# Editing a minibinder against a Mur ligase C-terminal domain-containing protein

The target was a Mur ligase C-terminal domain-containing protein from unclassified Elusimicrobiota.

Target sequence: MLEDMTRFVLKTDRESLPVKLHLLGRHNVYNALAAIACATAGGTPMCSAVEGVETLKNVPGRLERVDLGQDFRLFVDYAHTDAALENVLSNLKLMPHNRLITVFGCGGDRDRTKRGPMGKVSCSFSDKVIVTDDNPRTEDPAQIFSDIELGIKGDFENYEIIPGRKEAINKAVALAAKGDIILIAGKGHENYQVLKDGAIHFSDTETAAEAIKNKSGG

Starting binder sequence: HYDADLDDIMSIFLAVSPVKYSPEQYEEIYDMMEELVEPQEKDEDAIAEVVRKYNGIPMTVELLD

In silico complex, binder last:
Amino acid sequence: MLEDMTRFVLKTDRESLPVKLHLLGRHNVYNALAAIACATAGGTPMCSAVEGVETLKNVPGRLERVDLGQDFRLFVDYAHTDAALENVLSNLKLMPHNRLITVFGCGGDRDRTKRGPMGKVSCSFSDKVIVTDDNPRTEDPAQIFSDIELGIKGDFENYEIIPGRKEAINKAVALAAKGDIILIAGKGHENYQVLKDGAIHFSDTETAAEAIKNKSGG
Amino acid sequence: HYDADLDDIMSIFLAVSPVKYSPEQYEEIYDMMEELVEPQEKDEDAIAEVVRKYNGIPMTVELLD
């Protein structure tokens, strides 16, 4: 059996480090370069960042499954543009499923032109959509929801706005029936939510796991 | 694809960084990476250039077939 990998040398003015990358595709060589550079700028030793990259078999937080034995599938993904959402949702629709339920939001103080299209893609590909907060930052969440609705109001009726992200995830899990797929998009494995007055701890994975445990009685 | 590359970069970065960054630090890194993948166009040379400006260290890649 062949083990697929890309081998390259990371060169700086002071060192050359061989890298064995298990992530496939030439594009992931440059994705890994960018990630290593960011990690080293943040204080991670370059050799440690390289070792970390070499252990990856997949891109973390891309369709990461949350499975506690429930009879529906739940995925967490980093997709936060209309194109990224379309790619993820089109792949999920190819899987056997009952309904596809999508939870998403848009970041505040960010490009507003993607908000309507993200709503349209979500509603077009999903059986139900819950629109909620992502990182509202300093922007009024109601304005963000209004921008998303510009792409879907009048054309779609399969969406609901639930401003609190925890409440939205709880609702999606409560709605889930056997064979459903839930996608929670936008944050991947981020562990924070940026609000007007600062960041709080928030993980989609932790929140979903808690919701699943509570649904099963406890 | 532009947005897929940014998502992949950030996911890899978070996975290989054992140091816990403040949310503000993560936001700064996200903003830097977003500049790499401007909505109109991106390429690998632009990514390397912005990384060099951010890190202060020139970094290049030599592929080994």
């Amino acid at each position: 059996m062949l083990e697929d990998m890309t081998r390259f040398v990371l060169k700086t003015d002071r060192e050359s480090l061989p890298v064995k990358l298990h992530l496939l595709g030439r594009h992931n060589v440059y994705n890994a370069l960018a990630a290593i550079a960011c990690a080293t700028a943040g204080g991670t030793p370059m050799c440690s960042a390289v070792e970390g990259v070499e252990t990856l078999k997949n891109v973390p937080g891309r369709l990461e499954r949350v499975d506690l034995g429930q009879d529906f599938r739940l995925f967490v993904d980093y997709a936060h543009t209309d194109a990224a959402l379309e790619n993820v949702l089109s792949n999920l629709k190819l899987m056997p499923h009952n309904r596809l339920i999508t939870v998403f939001g848009c970041g505040g103080d960010r490009d507003r032109t993607k908000r309507g299209p993200m709503g349209k893609v979500s509603c077009s590909f999903s059986d139900k959509v819950i629109v909620t907060d992502d990182n509202p930052r300093t922007e009024d969440p109601a304005q963000i929801f209004s921008d998303i609705e510009l792409g879907i109001k009048g054309d779609f009726e399969n969406y609901e706005i639930i401003p609190g992200r925890k409440e939205a995830i709880n609702k999606a899990v409560a709605l889930a029936a056997k064979g459903d797929i839930i996608l929670i998009a936008g944050k991947g494995h981020e562990n924070y939510q940026v609000l007007k007055d600062g960041a709080i701890h928030f993980s989609d994975t932790e929140t979903a796991a808690e919701a699943i445990k509570n649904k099963s009685g406890g | 694809h532009y947005d897929a590359d940014l998502d992949d970069i950030m996911s890899i970065f978070l996975a290989v960084s054992p140091v816990k960054y403040s949310p503000e630090q993560y936001e700064e890194i996200y903003d830097m990476m977003e500049e790499l993948v401007e909505p109109q166009e991106k390429d690998e040379d632009a990514i390397a250039e912005v990384v060099r400006k951010y890190n202060g260290i020139p970094m290049t890649v030599e592929l080994l077939d």

All structures and binding outcomes here were computed, and none was tested by experiment.

## Step 1: I12->V

The edit I12->V, in the binder's first helix, reduced predicted binding relative to the starting design, which served as the reference. The isoleucine had rested against target L23, N31, A35 and L56, a mostly hydrophobic pocket. Valine is one carbon smaller and may have filled it less well, although the model could not place this variant reliably. The edit was dropped.

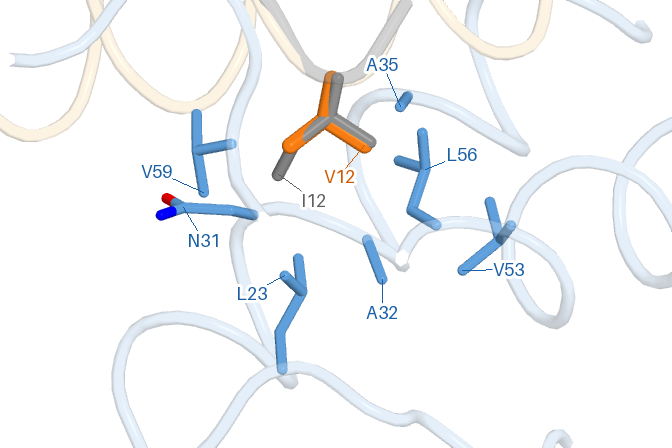
I12->V near target L23, N31, A35 and L56, with the old side chain in gray, the new one in orange and target residues in blue. Here and below, any dashes link polar atoms that lie close in one sampled model; only those that persist from model to model count as bonds in the text.

## Step 2: A15->M + Y54->F

With A15->M + Y54->F, predicted binding was essentially unchanged. Binder A15, in the first helix, had touched target P60, while binder Y54, in the third, had leaned on target A41. Both replacements were more hydrophobic, but the variant's pose was too uncertain to reveal their contacts. The starting design remained the reference.

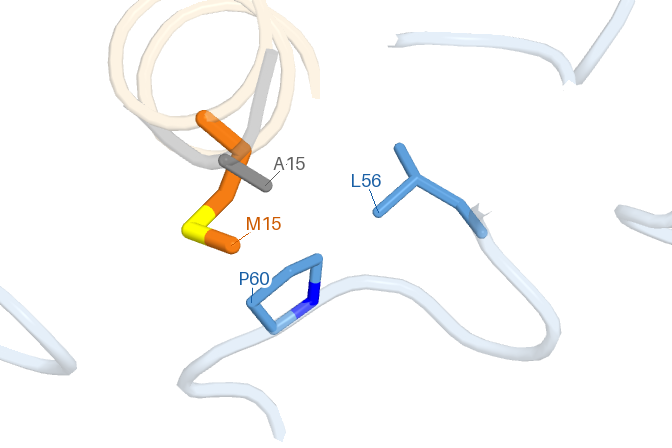
A15->M beside target L56 and P60.

## Step 3: A15->H + P18->K

The pair A15->H + P18->K increased predicted affinity. Where alanine had touched target P60, histidine hydrogen-bonded to target T55 and lay against L56. In the following binder loop, proline had only grazed target T44, whereas lysine contacted T44 and S48 and made a backbone hydrogen bond to T44.

Histidine offers both a flat ring and polar nitrogens, a plausible match for neighboring leucine and threonine. Replacing proline also frees a backbone NH and relaxes the loop. Either edit could have supplied the gain, which came despite lost contacts with target R62, Y78 and H80. Both were carried into the new reference.

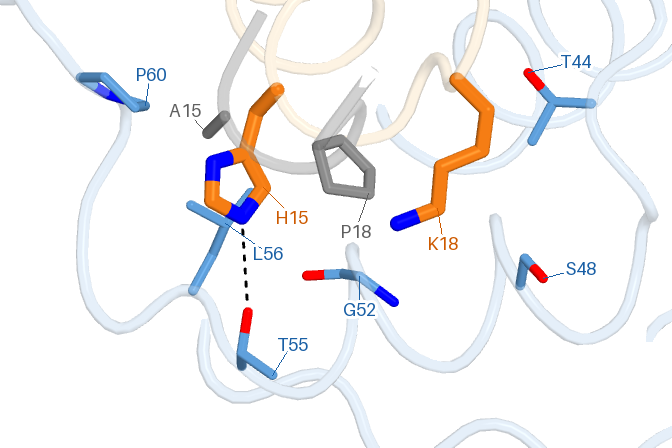
A15->H + P18->K with target T44, S48, T55, L56 and P60.

## Step 4: D7->Y + D31->E + L64->F

Together, D7->Y + D31->E + L64->F were predicted to weaken binding, and none was kept. In the reference, binder D7 in the first helix only brushed target H80, and binder D31 in the second had no stable partner. Binder L64, near the chain's end, paired its backbone with target R7 and nestled against R7, F8 and V9. The new aromatic rings may have been hard to accommodate, but without a dependable pose the cause stayed unclear.

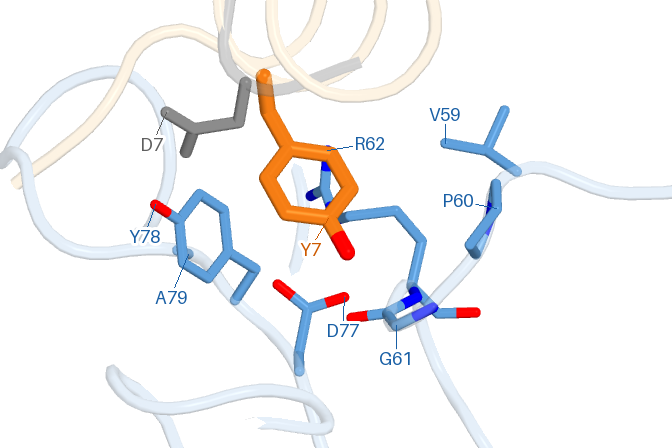
D7->Y, with the variant laid onto the earlier design's pose, near target P60, R62, Y78 and A79.

## Step 5: E27->R

E27->R, a charge reversal in the second helix, made the design less likely to bind, by the model. Binder E27 had no persistent contact in the reference, though in the starting design it had formed salt bridges with target R110 and R137. Another arginine near that positive patch might have been repelled, but no reliable placement emerged to check this. The glutamate stayed.

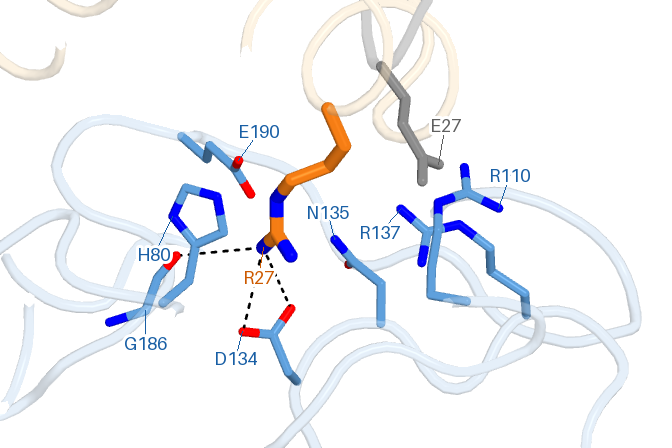
E27->R near target H80, R110, R137 and E190.

## Step 6: L14->H

The single edit L14->H, in the first helix, greatly improved predicted binding. Neither the leucine nor the histidine held a steady contact with the target, so direct interactions did not explain the result.

Elsewhere, binder D7 regained its hydrogen bond to target H80, binder Y21 met target G42, and binder I29 met target C38, while binder F13 lost touch with target A35. A more polar residue at position 14 may have helped the helices settle differently. This variant became the reference.

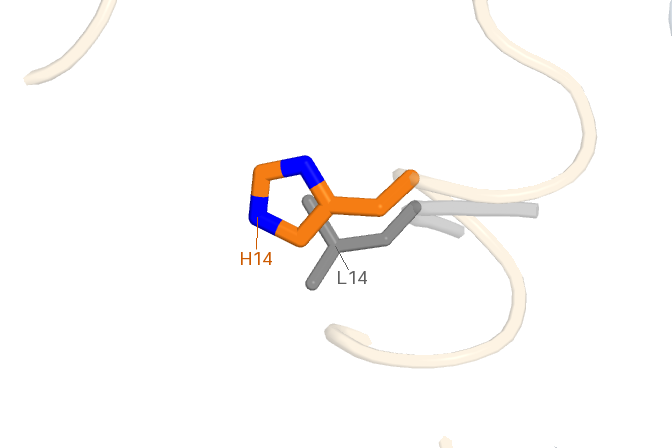
L14->H, with no target residue close enough to be drawn.

## Step 7: M32->V + L64->E

After M32->V + L64->E, predicted affinity decreased sharply. Binder M32 had reached from the second helix to target A37, C38 and A41, and the shorter, branched valine lost that contact. At binder position 64, glutamate preserved the backbone pairing and contact with target R7 but gave up F8 and V9. Each edit removed hydrophobic packing, so either or both could have been responsible. Neither was retained.

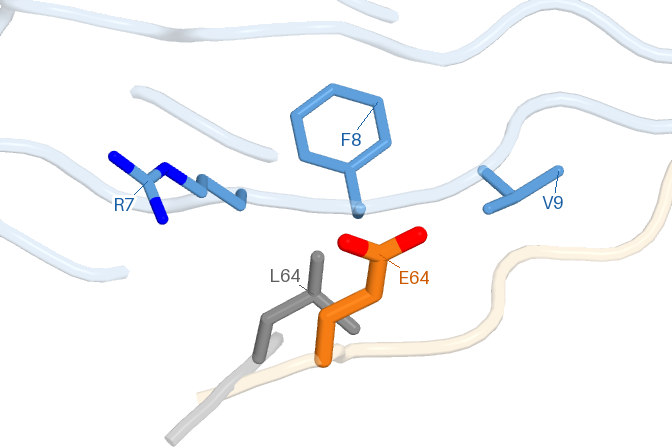
L64->E beside target R7, F8 and V9, with the old binder laid onto the new pose.

## Step 8: I12->Q + K18->Q

The combination I12->Q + K18->Q was predicted to be harmful and was set aside. Binder Q12 still touched target L56 but no longer engaged L23, N31 or A35. Binder Q18 kept the backbone hydrogen bond and contact with target T44 while losing S48. A polar amide in the largely hydrophobic pocket seemed the likelier problem, given the sensitivity of position 12 in step 1, though the edits were not separated.

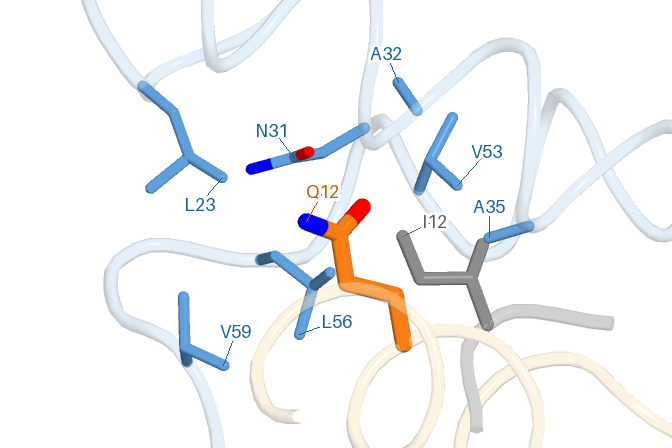
I12->Q among target L23, N31, A35 and L56.

## Step 9: D7->G + M32->F + T60->S

With D7->G + M32->F + T60->S, predicted binding was greatly reduced, and the reference stood. Glycine at binder position 7 lost the hydrogen bond to target H80 and only skimmed Y78. In the binder's strand, S60 maintained the backbone pairing that threonine had made with target K11.

Binder F32, though hydrophobic, did not take over methionine's contacts with target A37, C38 and A41. As in step 7, this suggested that the patch suited a long, flexible side chain, but the accompanying edits prevented a firm assignment.

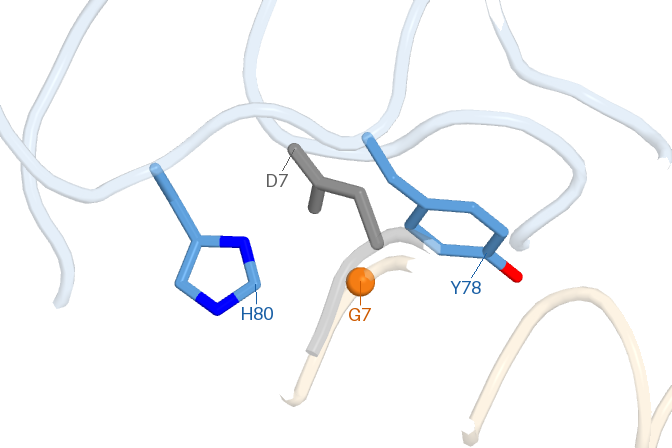
D7->G near target Y78 and H80, with the old binder laid onto the new pose.

## Step 10: I12->R + M32->A

I12->R + M32->A left the design far less likely to bind, by the model, and was discarded. No trustworthy pose was obtained. The edits put a long, charged side chain where isoleucine had faced target L23, N31, A35 and L56, and left only a methyl group where methionine had reached target A37, C38 and A41. Disrupting both hydrophobic patches at once was a plausible explanation.

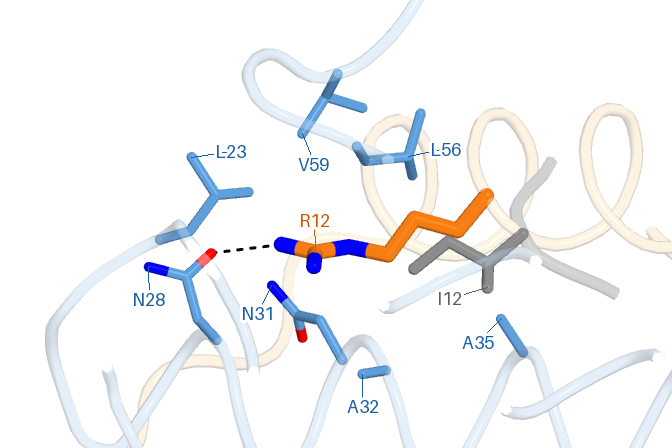
I12->R among target L23, N31, A35 and L56.

## Step 11: A4->L + L36->F

The edits A4->L + L36->F were predicted to weaken binding substantially. Near the binder's N-terminus, alanine had scarcely reached target N31, and leucine found a contact with target Y30. In the second helix, however, binder L36 had rested on target A34, and phenylalanine made no lasting contact.

Binder I29 also left target C38, and the hydrogen bond from binder D7 to target H80 disappeared. Other contacts formed, so the bulkier residues may have shifted the helices into a poorer fit. Both edits were dropped.

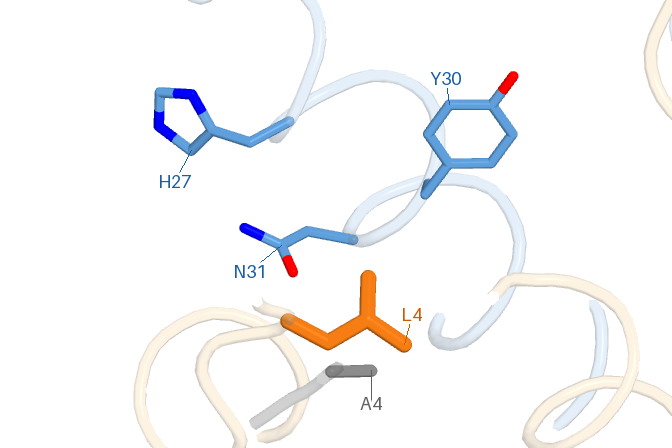
A4->L beside target H27, Y30 and N31.

## Step 12: P58->T + V61->F + L63->Y

P58->T + V61->F + L63->Y, in and just before the binder's strand, was predicted to strengthen binding. Proline had made only glancing contact with target K11, T12 and D13. Threonine hydrogen-bonded to target D13 through both backbone and side chain, extending the pairing between the chains.

Binder F61 occupied the same patch as valine, on target F8, V29 and L33, with a larger hydrophobic surface. Binder Y63 kept leucine's contact with target V29 and added T6. Longer pairing and fuller packing may both have contributed, and all three edits entered the new reference.

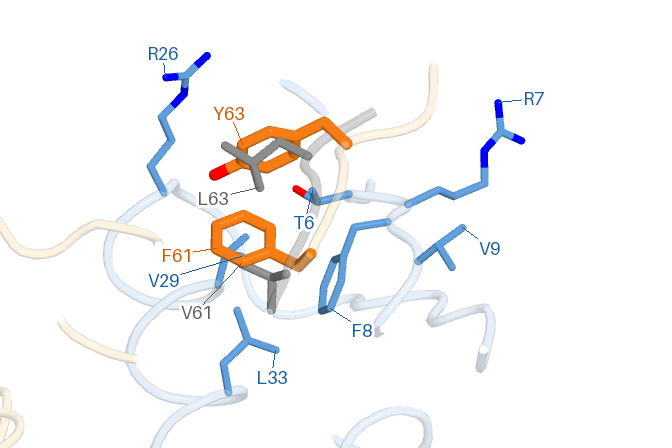
V61->F + L63->Y against target T6, F8, V29 and L33.

## Step 13: D7->G + Y21->L

Taken together, D7->G + Y21->L were predicted to be harmless but brought no clear gain, so the reference was retained. Binder D7 had contacted target R62 and Y78 and hydrogen-bonded to H80, whereas glycine merely brushed R62 and Y78. In the binder loop, L21 sat on target G42 just as tyrosine had. The aspartate's contacts therefore looked dispensable, unless the leucine compensated for their loss.

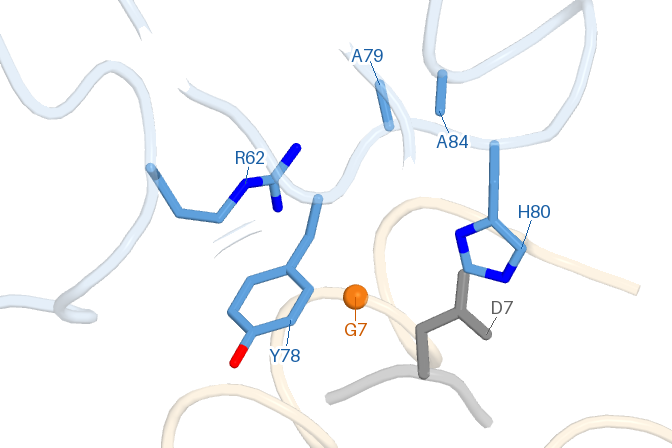
D7->G near target R62, Y78 and H80.

## Step 14: D7->G + Q40->N + T58->P

With D7->G + Q40->N + T58->P, predicted affinity decreased. Glycine again gave up the hydrogen bond to target H80, and binder loop position 40 had no stable target contact before or after. Restoring proline at binder position 58 erased the hydrogen bonds to target D13.

Because D7->G had been tolerated in step 13, suspicion fell mainly on proline, which has neither a backbone NH nor a hydroxyl, although that edit was not isolated. The reference did not change.

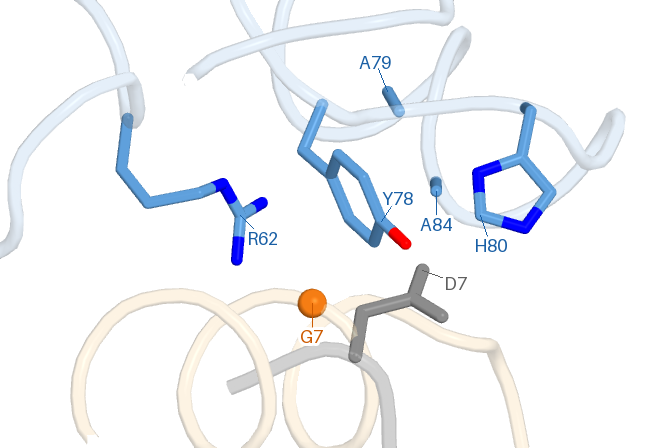
D7->G with target R62, Y78, A79 and H80.

## Step 15: I47->M

On its own, I47->M in the third helix caused a large decrease in predicted affinity. The isoleucine had fitted against target Y30 and L33, while methionine held no consistent contact. Farther away, binder D7, S11 and Y21 lost interactions with target H80, Y78 and G42, respectively. Both side chains are hydrophobic, so isoleucine's compact, branched shape probably mattered for seating the binder. It was left in place.

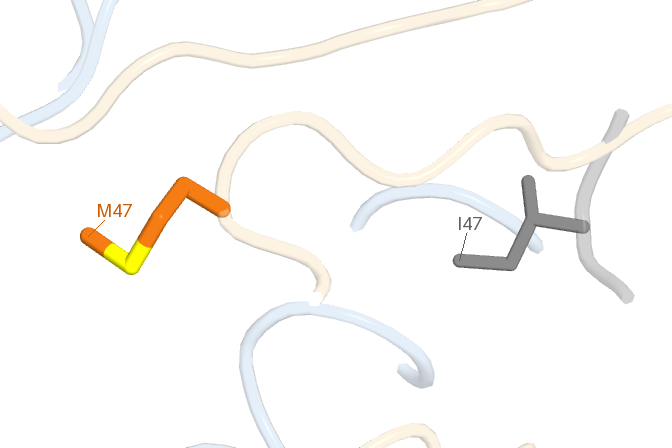
I47->M, with the old binder laid onto the new pose and no target residue close enough to be drawn.

## Step 16: I12->T + Y63->W

I12->T + Y63->W was predicted to be very harmful and was not adopted. Binder T12 retained target A35 and L56 but lost N31, and nearby binder H15 lost its hold on target G52. Binder W63 kept tyrosine's contacts with target T6 and V29 and added R26. A smaller, more polar residue in the pocket was the likelier cause, in line with the other replacements of I12, though tryptophan could have contributed.

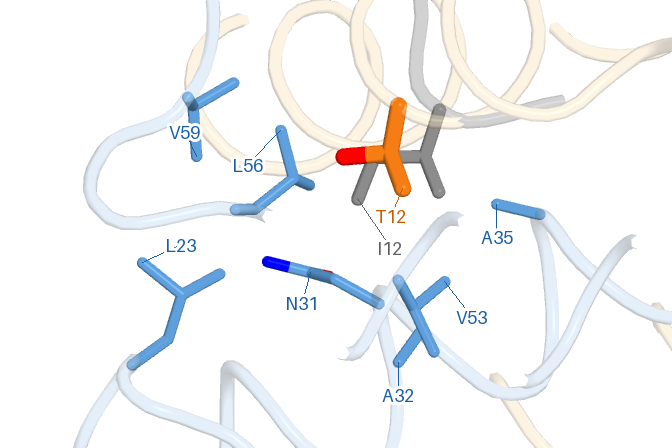
I12->T among target L23, N31, A35 and L56.

## The final design and what the target wants

The best design came from step 12. It carried A15->H + P18->K, then L14->H, then P58->T + V61->F + L63->Y. Its interface was modelled with confidence, and its predicted binding was greatly improved over the start.

Final binder sequence: HYDADLDDIMSIFHHVSKVKYSPEQYEEIYDMMEELVEPQEKDEDAIAEVVRKYNGITMTFEYLD

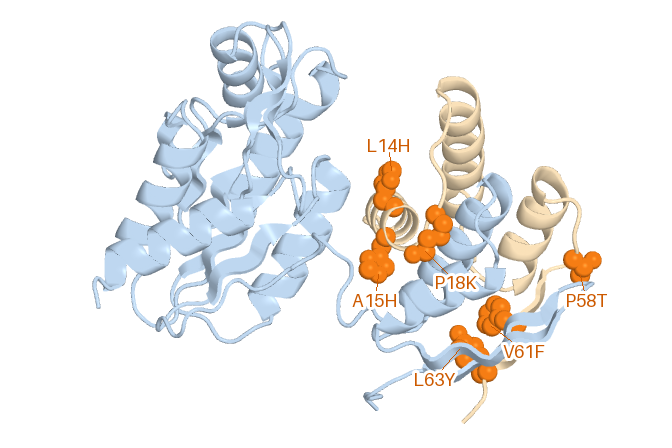
The whole final complex, with the target in pale blue, the binder in pale orange and side chains that differ from the start as orange spheres.

The predictions favored closely fitted hydrophobic side chains along the target helix that includes Y30 through A41. The clearest cases were binder I12, against target N31, A35 and L56, and binder I47, against target Y30 and L33, where even conservative single edits reduced predicted binding. Binder M32 and L36 also appeared worth preserving, although they were only changed alongside other residues.

Along the target's stretch from R7 to D13, the predictions favored extended backbone pairing. Binder T58, F61 and Y63 helped as a group, combining hydrogen bonds with aromatic packing, while binder L64 covered target F8 and V9. Around the end of the first helix, they favored binder H15 and K18 as a pair, with hydrogen bonds to target T55 and T44. They also strongly preferred histidine to leucine at binder position 14, despite its lack of steady target contact.

By the same predictions, the things to avoid were smaller or polar residues at binder position 12, methionine at 47, and probably shorter or aromatic residues at 32, phenylalanine at 36 and proline at 58. Arginine at binder position 27, near the target's own arginines, was also disfavored.